# An antibody Fv against a putative tRNA pseudouridine synthase C

A lone tyrosine was the only aromatic residue in a patch of loops and short helical stretches otherwise rich in glycine and charged side chains. The patch belonged to the target, a putative tRNA pseudouridine synthase C from Bacteroidota, possibly represented here by just one domain. All structures and outcomes below came from a structural model and remain plausible predictions, untested by experiment.

Target sequence: MSSKILSNKDNLQVIFEDNHIIIVNKRAGDIVQGDKTGDKPLSEVVKEYIAQKYNKPGNVYLGVVHRLDRPTTGIIVFSKTSKALPRLNKLFCGKRS

Starting antibody: VH: EVQLQESGPSLVKPSQTLSLTCSVTGDFVTNNSWSWIRKFPGNKLEYMGYIDYEGDPDYHPSLKSRISITRDTSKNQYYLQLNSVTTEDTATYYCASWLMDVWGAGTTVTVSS VL: DIVLTQSPATLSVTPGDSVSLSCRASQSVKSSLHWYQQKSHESPRLLIKYADTRASGIPSRFSGSGSGTDFTLSINSVETEDFGMYFCQQFYRGTMTFGGGTKLEIK

The two are predicted to dock like this:
């Protein structure tokens, strides 16, 4: 019926970012990672945003951290490094010990 | 950086099951969706299917009755099984990331008596 | 199935020439079309994603354009390392298919 507005590198809603983490607001219609629709996933959009913002010509790493909430819209947390991803998964998905 | 490497037999007899392994380094197998592609003699590429980041596979309809794609998160690997092979399944098999921006080196499998 | 038809099948050029490779889809795939290069004895390499976006590390002489059913890969001033096979691939609404390929060869 109506078209969904998808995130792109120019309209991405970044909530927080540092050297290790980027947190964005997921729009209705965004998919976080690749699925059977073939739509550009939010993870690709975030990679493009980082590449543009920091003028990076090479590969940009992004890992999906299992998130604090699970709504159809809401906050998605990504790790910007492969080394930080396990620590961030442990921190956000459960307590140590 | 992400690297993919296929392993498995180079020769399989007709009617047997072709089993291949893709080893993933530089990323977690749970952090992406992962594909299998094959290239036939004559340079024709065929997308076989993928397994998504939650471990759920999706297959090309022409292969659905005899293909299985699975993963093992503890070994950081994902797998292809193709049942009841014939000589028409002779191809070079590739693992690749979902967007196919990272490919393995490929492994050539010959189906022959 | 969405059929991708690549033309020409073979394109013979001299280094320094500029060329265009065509990919036509049997129905609209919007912008969900990707281009790959495969040289002899190598794995395919992603060149262009989502019709017009160069993949990481791809030289600026490669560009893509089009949407819907008609797509073009352009190579401005072909270099000797560019010879090989070129494939388009679509992933639209749960379908994935490759084109038959265009061979770029030295004249």

HC and LC denote the antibody's heavy and light chains, each numbered sequentially. Every mutant was made from, and compared with, the best design so far, called the parent sequence. The starting antibody could not be placed on the target with confidence, so its residues had no reliable contacts.

## The CDR3 loops and their neighbours

The first mutant combined F to G at HC position 28, W to N at HC position 98, F to Y at LC position 91 and G to A at LC position 94. Predicted affinity was lower. Its position on the target was still uncertain, and no single change could be blamed.

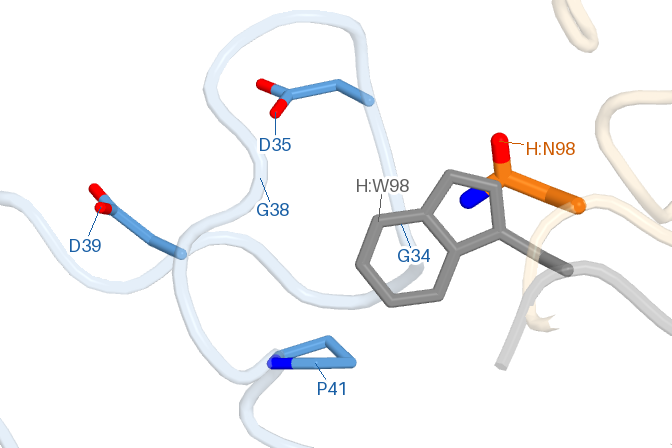
W to N at HC position 98 near target G34, D35 and P41, with the old side chain gray, the new one orange and target residues blue. Only one of the repeated predictions is pictured each time, with dashes for its possible hydrogen bonds; the text follows the consensus of the predictions, so the two can differ.

Changing only F to R at LC position 91, in CDR-L3, exchanged an aromatic ring for a flexible cation. This was a poorer predicted binder. Neither version had a dependable pose, so contacts could not explain the difference.

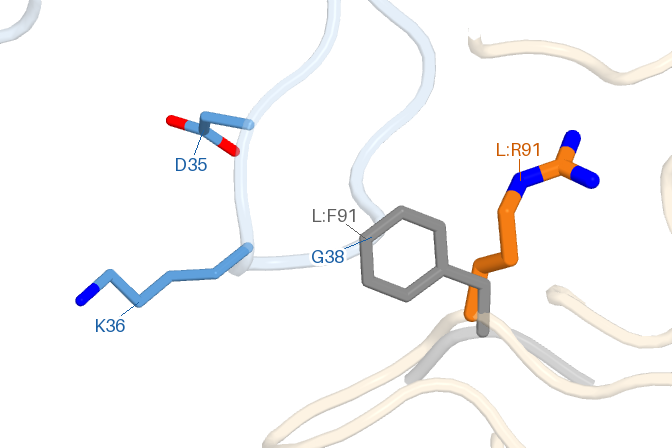
F to R at LC position 91, with target D35, K36 and G38.

Another mutant carried N to W at HC position 31, Y to K at HC position 50, Y to E at LC position 50 and R to W at LC position 93. It was predicted to bind more weakly. Size or charge had shifted in four loops at once, and no clear binding mode emerged.

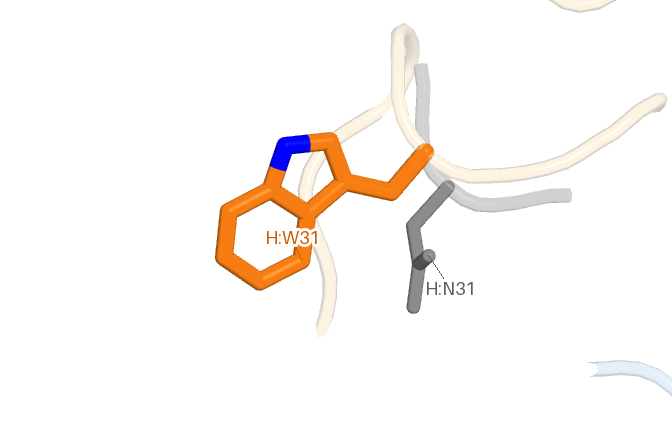
N to W at HC position 31, with the parent overlaid on the mutant's pose and no target residue close enough to draw.

Y to F at LC position 92 removed one hydroxyl from CDR-L3. Predicted affinity was essentially unchanged, and the change was not kept. The hydroxyl seemed to matter little, although the pose remained unresolved.

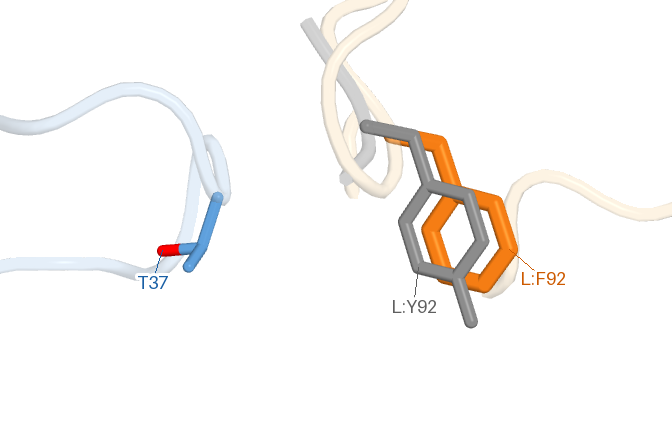
Y to F at LC position 92, beside target T37.

Y to G at HC position 50 deleted a whole side chain from CDR-H2. The mutant was a poorer predicted binder, again without a trustworthy pose. The ring may have supported neighbouring loops, but no contacts were available to show this.

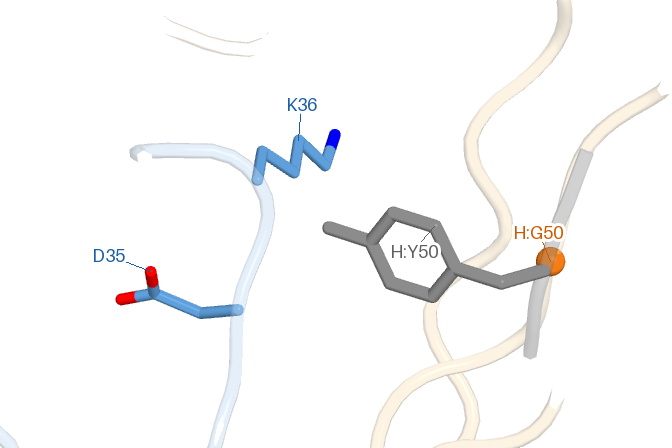
Y to G at HC position 50, with target D35 and K36.

W to F at HC position 98 put a smaller aromatic ring in CDR-H3. Predicted affinity was much higher, and this mutant became the parent sequence. The antibody now took up a defined pose, with HC F98 lying against target G34 and D35. Glycine leaves its backbone exposed to a flat ring, and phenyl probably fitted this surface better than the bulkier indole.

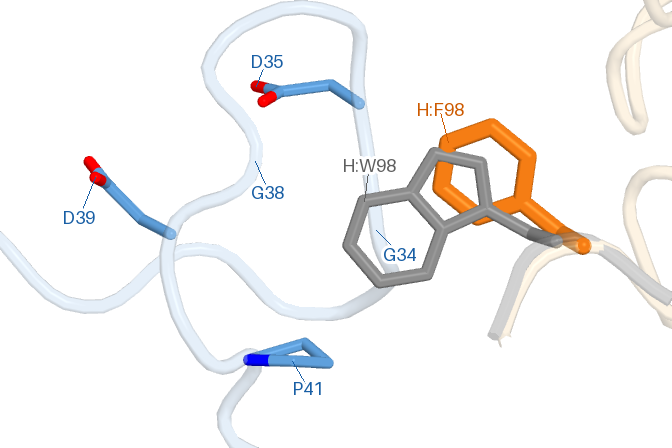
W to F at HC position 98, with target G34, D35, G38, D39 and P41.

D to E at HC position 101 lengthened a CDR-H3 side chain that sat close to the like charge of target E44. Binding was predicted to be weaker. The glutamate still faced E44, and a backbone hydrogen bond between LC G57 and target P57 disappeared. The extra methylene may have nudged the antibody aside without relieving the repulsion.

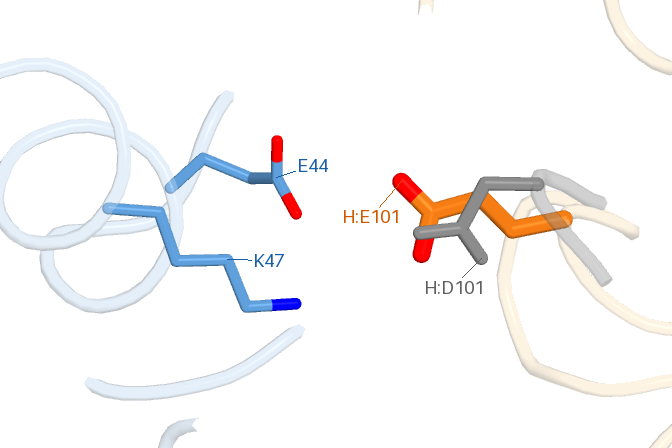
D to E at HC position 101, with target E44 and K47.

## CDR-H1 and the surrounding loops

The next mutant joined N to P at HC position 31 and Y to L at HC position 53 with Y to M at LC position 50 and F to P at LC position 91. HC N31 had hydrogen-bonded through its backbone to target Q33, bonded to the backbones of L62 and V64, and touched G63 and L85. HC Y53 had rested on target Q33 and R67, LC Y50 on K40, and LC F91 on K36 and G38.

Predicted affinity was far lower, and the defined pose was lost. Proline lacks both asparagine's side-chain amide and a backbone NH, and three rings had gone as well, so several causes were plausible.

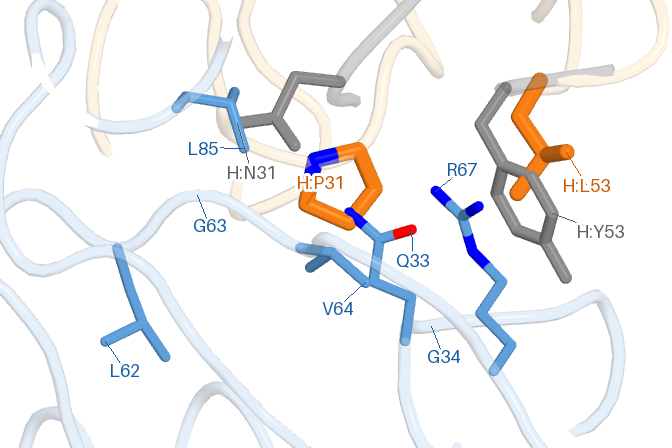
N to P at HC position 31 and Y to L at HC position 53, overlaid on the parent's pose near target Q33, L62, V64, R67 and L85.

G to L at HC position 26 added bulk where CDR-H1 had only grazed target Y61 and S82. The result was a poorer predicted binder. Leucine found no lasting partner, and HC N31 lost its packing against target G63. The loop perhaps needed glycine's backbone freedom to settle into place.

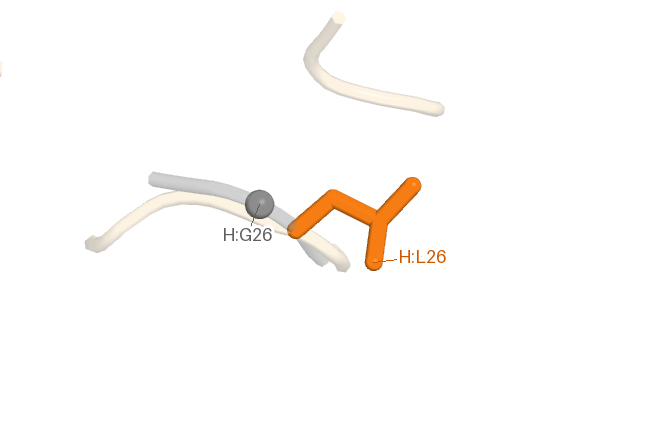
G to L at HC position 26, with no target residue close enough to draw.

S to D at HC position 33 and F to W at HC position 98 were then combined with S to E at LC position 31 and F to K at LC position 91. HC S33 had brushed target G34, HC F98 had covered G34 and D35, LC S31 had made no stable contact, and LC F91 had met K36 and G38.

This mutant was predicted to bind much more weakly and could no longer be placed reliably. Restoring tryptophan probably contributed, given the earlier single change. An added acid near target D35 and a lysine near K36 might also have been repelled.

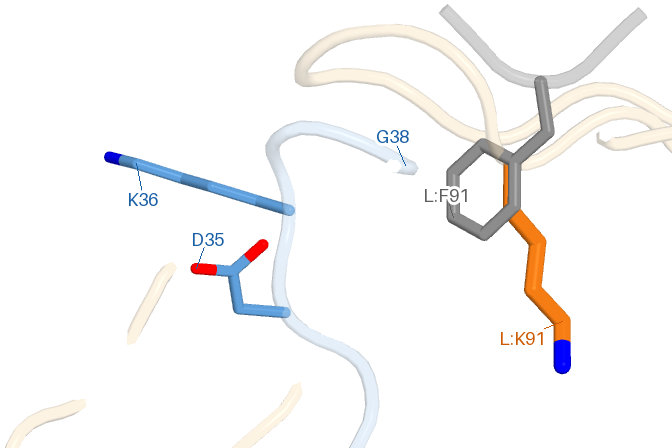
F to K at LC position 91, with target D35, K36 and G38.

Three CDR-H1 changes, D to H at HC position 27, N to D at HC position 32 and S to N at HC position 33, accompanied Y to H at LC position 92. HC D27 had both hydrogen-bonded to and leaned on target Y61. HC N32, HC S33 and LC Y92 had only skimmed target Q33, G34 and T37, respectively.

The mutant was a much better predicted binder, and all four changes passed into the parent sequence. HC H27 kept the bond to target Y61 and packed against L85. HC D32 hydrogen-bonded to target Q33, and HC N33 to the backbone of G34, while LC H92 remained marginal. Elsewhere, HC V2 met target Y61, HC N31 bonded to N89, and HC D101 formed a salt bridge with K47. HC N31 and Y53 gave up packing on target G63 and Q33, respectively. Turning glancing contacts into hydrogen bonds probably helped, though no change was tested alone.

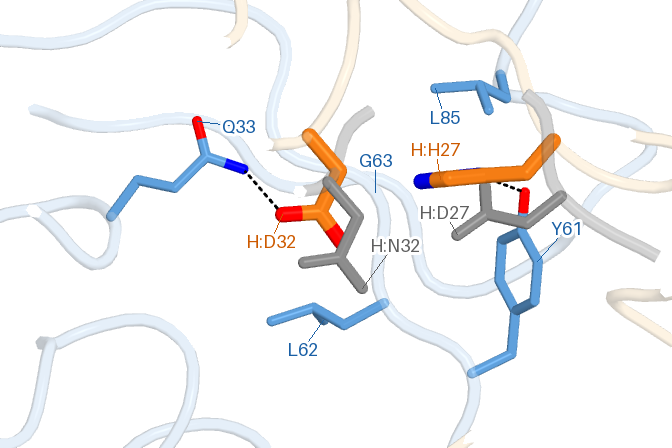
D to H at HC position 27 and N to D at HC position 32, with target Q33, Y61, L62, G63 and L85.

## The light chain and the rim of the interface

One mutant paired F to N at HC position 28 with three LC changes: Y to T at position 50, S to E at position 56 and F to I at position 91. HC F28 had nestled against target L85 and P86. LC Y50 had lain on target K40, LC F91 on K36 and G38, and LC S56 on G58 and N59, with a hydrogen bond to the G58 backbone.

Predicted affinity was much lower, and no convincing pose survived. Aromatic rings can cover both hydrophobic patches and the aliphatic stems of lysines, so losing three together was a likely cause.

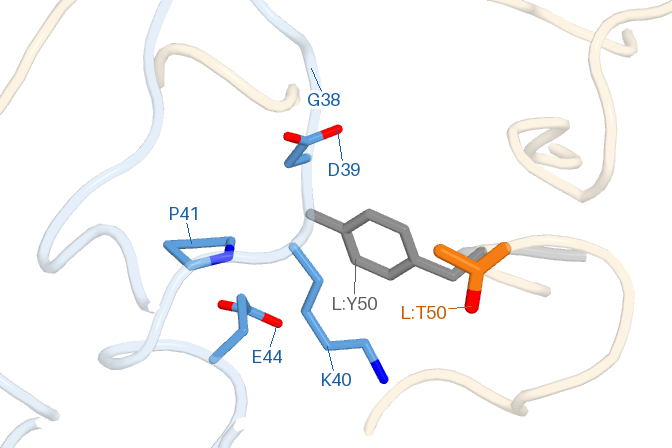
Y to T at LC position 50, overlaid on the parent's pose near target K40, P41 and E44.

G to I at LC position 94 altered a CDR-L3 residue whose backbone had hydrogen-bonded to that of target K36. This change alone made a far poorer predicted binder, with no settled pose. A branched side chain probably crowded the close approach or disfavoured the turn that glycine allowed.

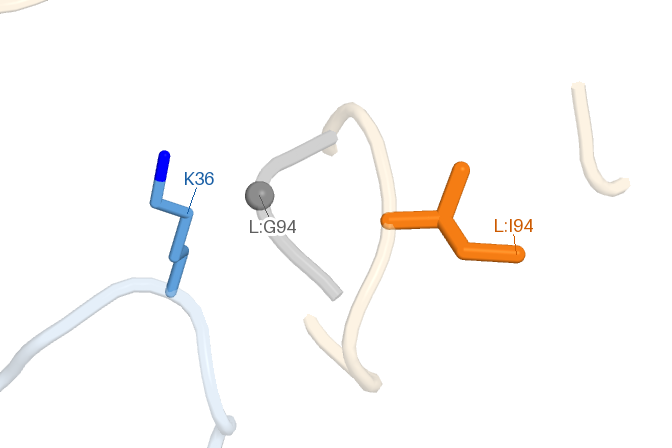
G to I at LC position 94, beside target K36.

Y to L at HC position 50 replaced a ring that had made only faint contact with target D35 and K36. The mutant was predicted to bind more weakly. Leucine did not steadily reach the target. As with glycine earlier, a smaller residue may have left nearby loops less well supported.

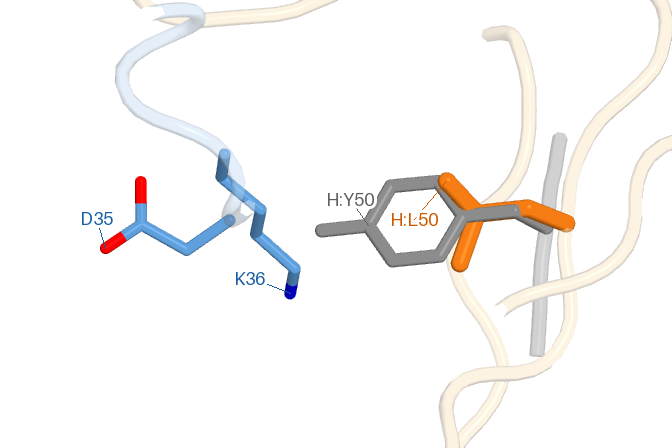
Y to L at HC position 50, with target D35 and K36.

Y to S at HC position 53 came with K to R at LC position 49, Y to I at LC position 50 and S to N at LC position 56. The HC and LC tyrosines had packed on target R67 and K40, respectively. LC K49, in the framework, had formed a salt bridge with target E44, and LC S56 had engaged G58 and N59.

Predicted affinity was far lower, and the pose became uncertain. Arginine preserved the charge, so the missing rings or the larger residue at LC position 56 were perhaps more important, but the effects could not be separated.

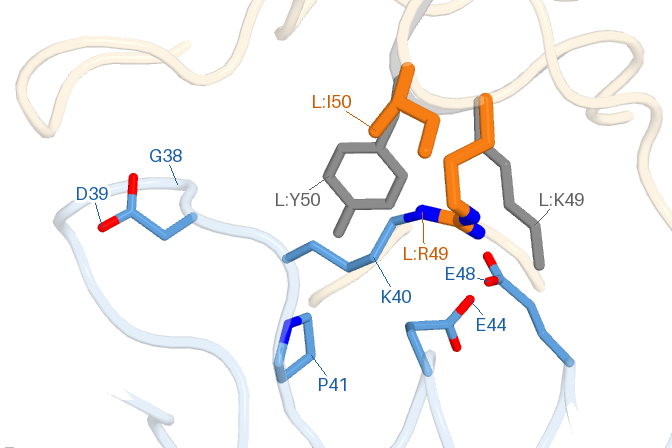
Y to I at LC position 50 and K to R at LC position 49, overlaid on the parent's pose near target K40, E44 and E48.

## The heavy-chain loops

A further mutant carried four HC changes: H to D at position 27, D to Q at position 32, E to D at position 54 and F to W at position 98. HC H27 had contacted target Y61 and L85, HC D32 had bonded to Q33, and HC F98 had packed on G34 and D35. HC E54 had lacked a regular partner.

It was predicted to bind much more weakly, although a pose remained. HC D27 held target Y61 but not L85, HC Q32 scarcely reached Q33, HC D54 stayed free, and HC W98 rested on G34 and P41. HC N31 regained target L62 and G63, and HC Y53 regained Q33. However, the hydrogen bond to target N89, the salt bridge to K47 and the packing on N59 were lost. The larger indole and the altered CDR-H1 may together have shifted the fit.

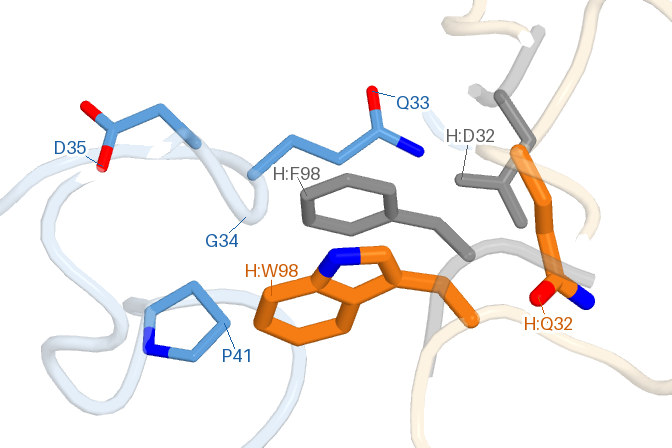
F to W at HC position 98 and D to Q at HC position 32, with target Q33, G34, D35 and P41.

## The whole interface

The best design carried H27, D32, N33 and F98 in the HC and H92 in the LC. It was a far better predicted binder than the starting antibody, though its interface was modelled with only moderate confidence.

Final antibody: VH: EVQLQESGPSLVKPSQTLSLTCSVTGHFVTNDNWSWIRKFPGNKLEYMGYIDYEGDPDYHPSLKSRISITRDTSKNQYYLQLNSVTTEDTATYYCASFLMDVWGAGTTVTVSS VL: DIVLTQSPATLSVTPGDSVSLSCRASQSVKSSLHWYQQKSHESPRLLIKYADTRASGIPSRFSGSGSGTDFTLSINSVETEDFGMYFCQQFHRGTMTFGGGTKLEIK

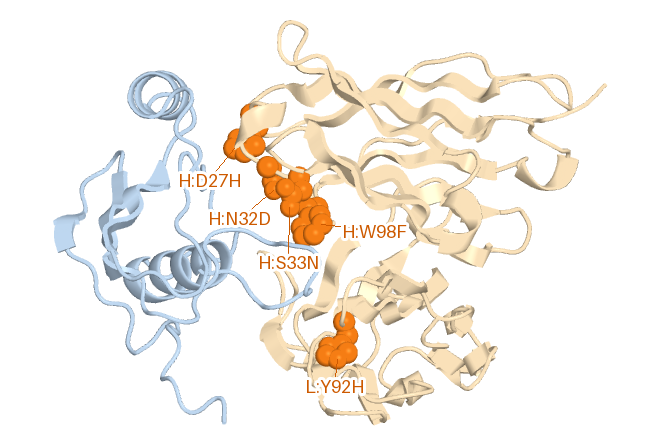
The final complex, with the target pale blue, the antibody pale orange and side chains differing from the start as orange spheres.

The predictions favored a close fit to the target loop from Q33 to K40. Single changes supported phenylalanine over tryptophan at HC position 98, against target G34 and D35, and glycine at LC position 94, beside K36. They also favored glycine at HC position 26, tyrosine at HC position 50, phenylalanine over arginine at LC position 91, and aspartate over glutamate at HC position 101, near target E44 and K47.

Evidence from combined changes was less direct. It favored compact hydrogen-bonding residues in CDR-H1: H27 for target Y61, N31 for the V64 backbone and N89, D32 for Q33, and N33 for G34. It also favored rings at HC positions 28 and 53 and LC position 50, covering target L85 and P86, R67 and K40, respectively, with LC K49 opposite target E44 and a small LC S56 at G58. The predictions argued against adding bulk at the two glycines, stripping away the aromatic rings, or enlarging the ring that lay on target G34.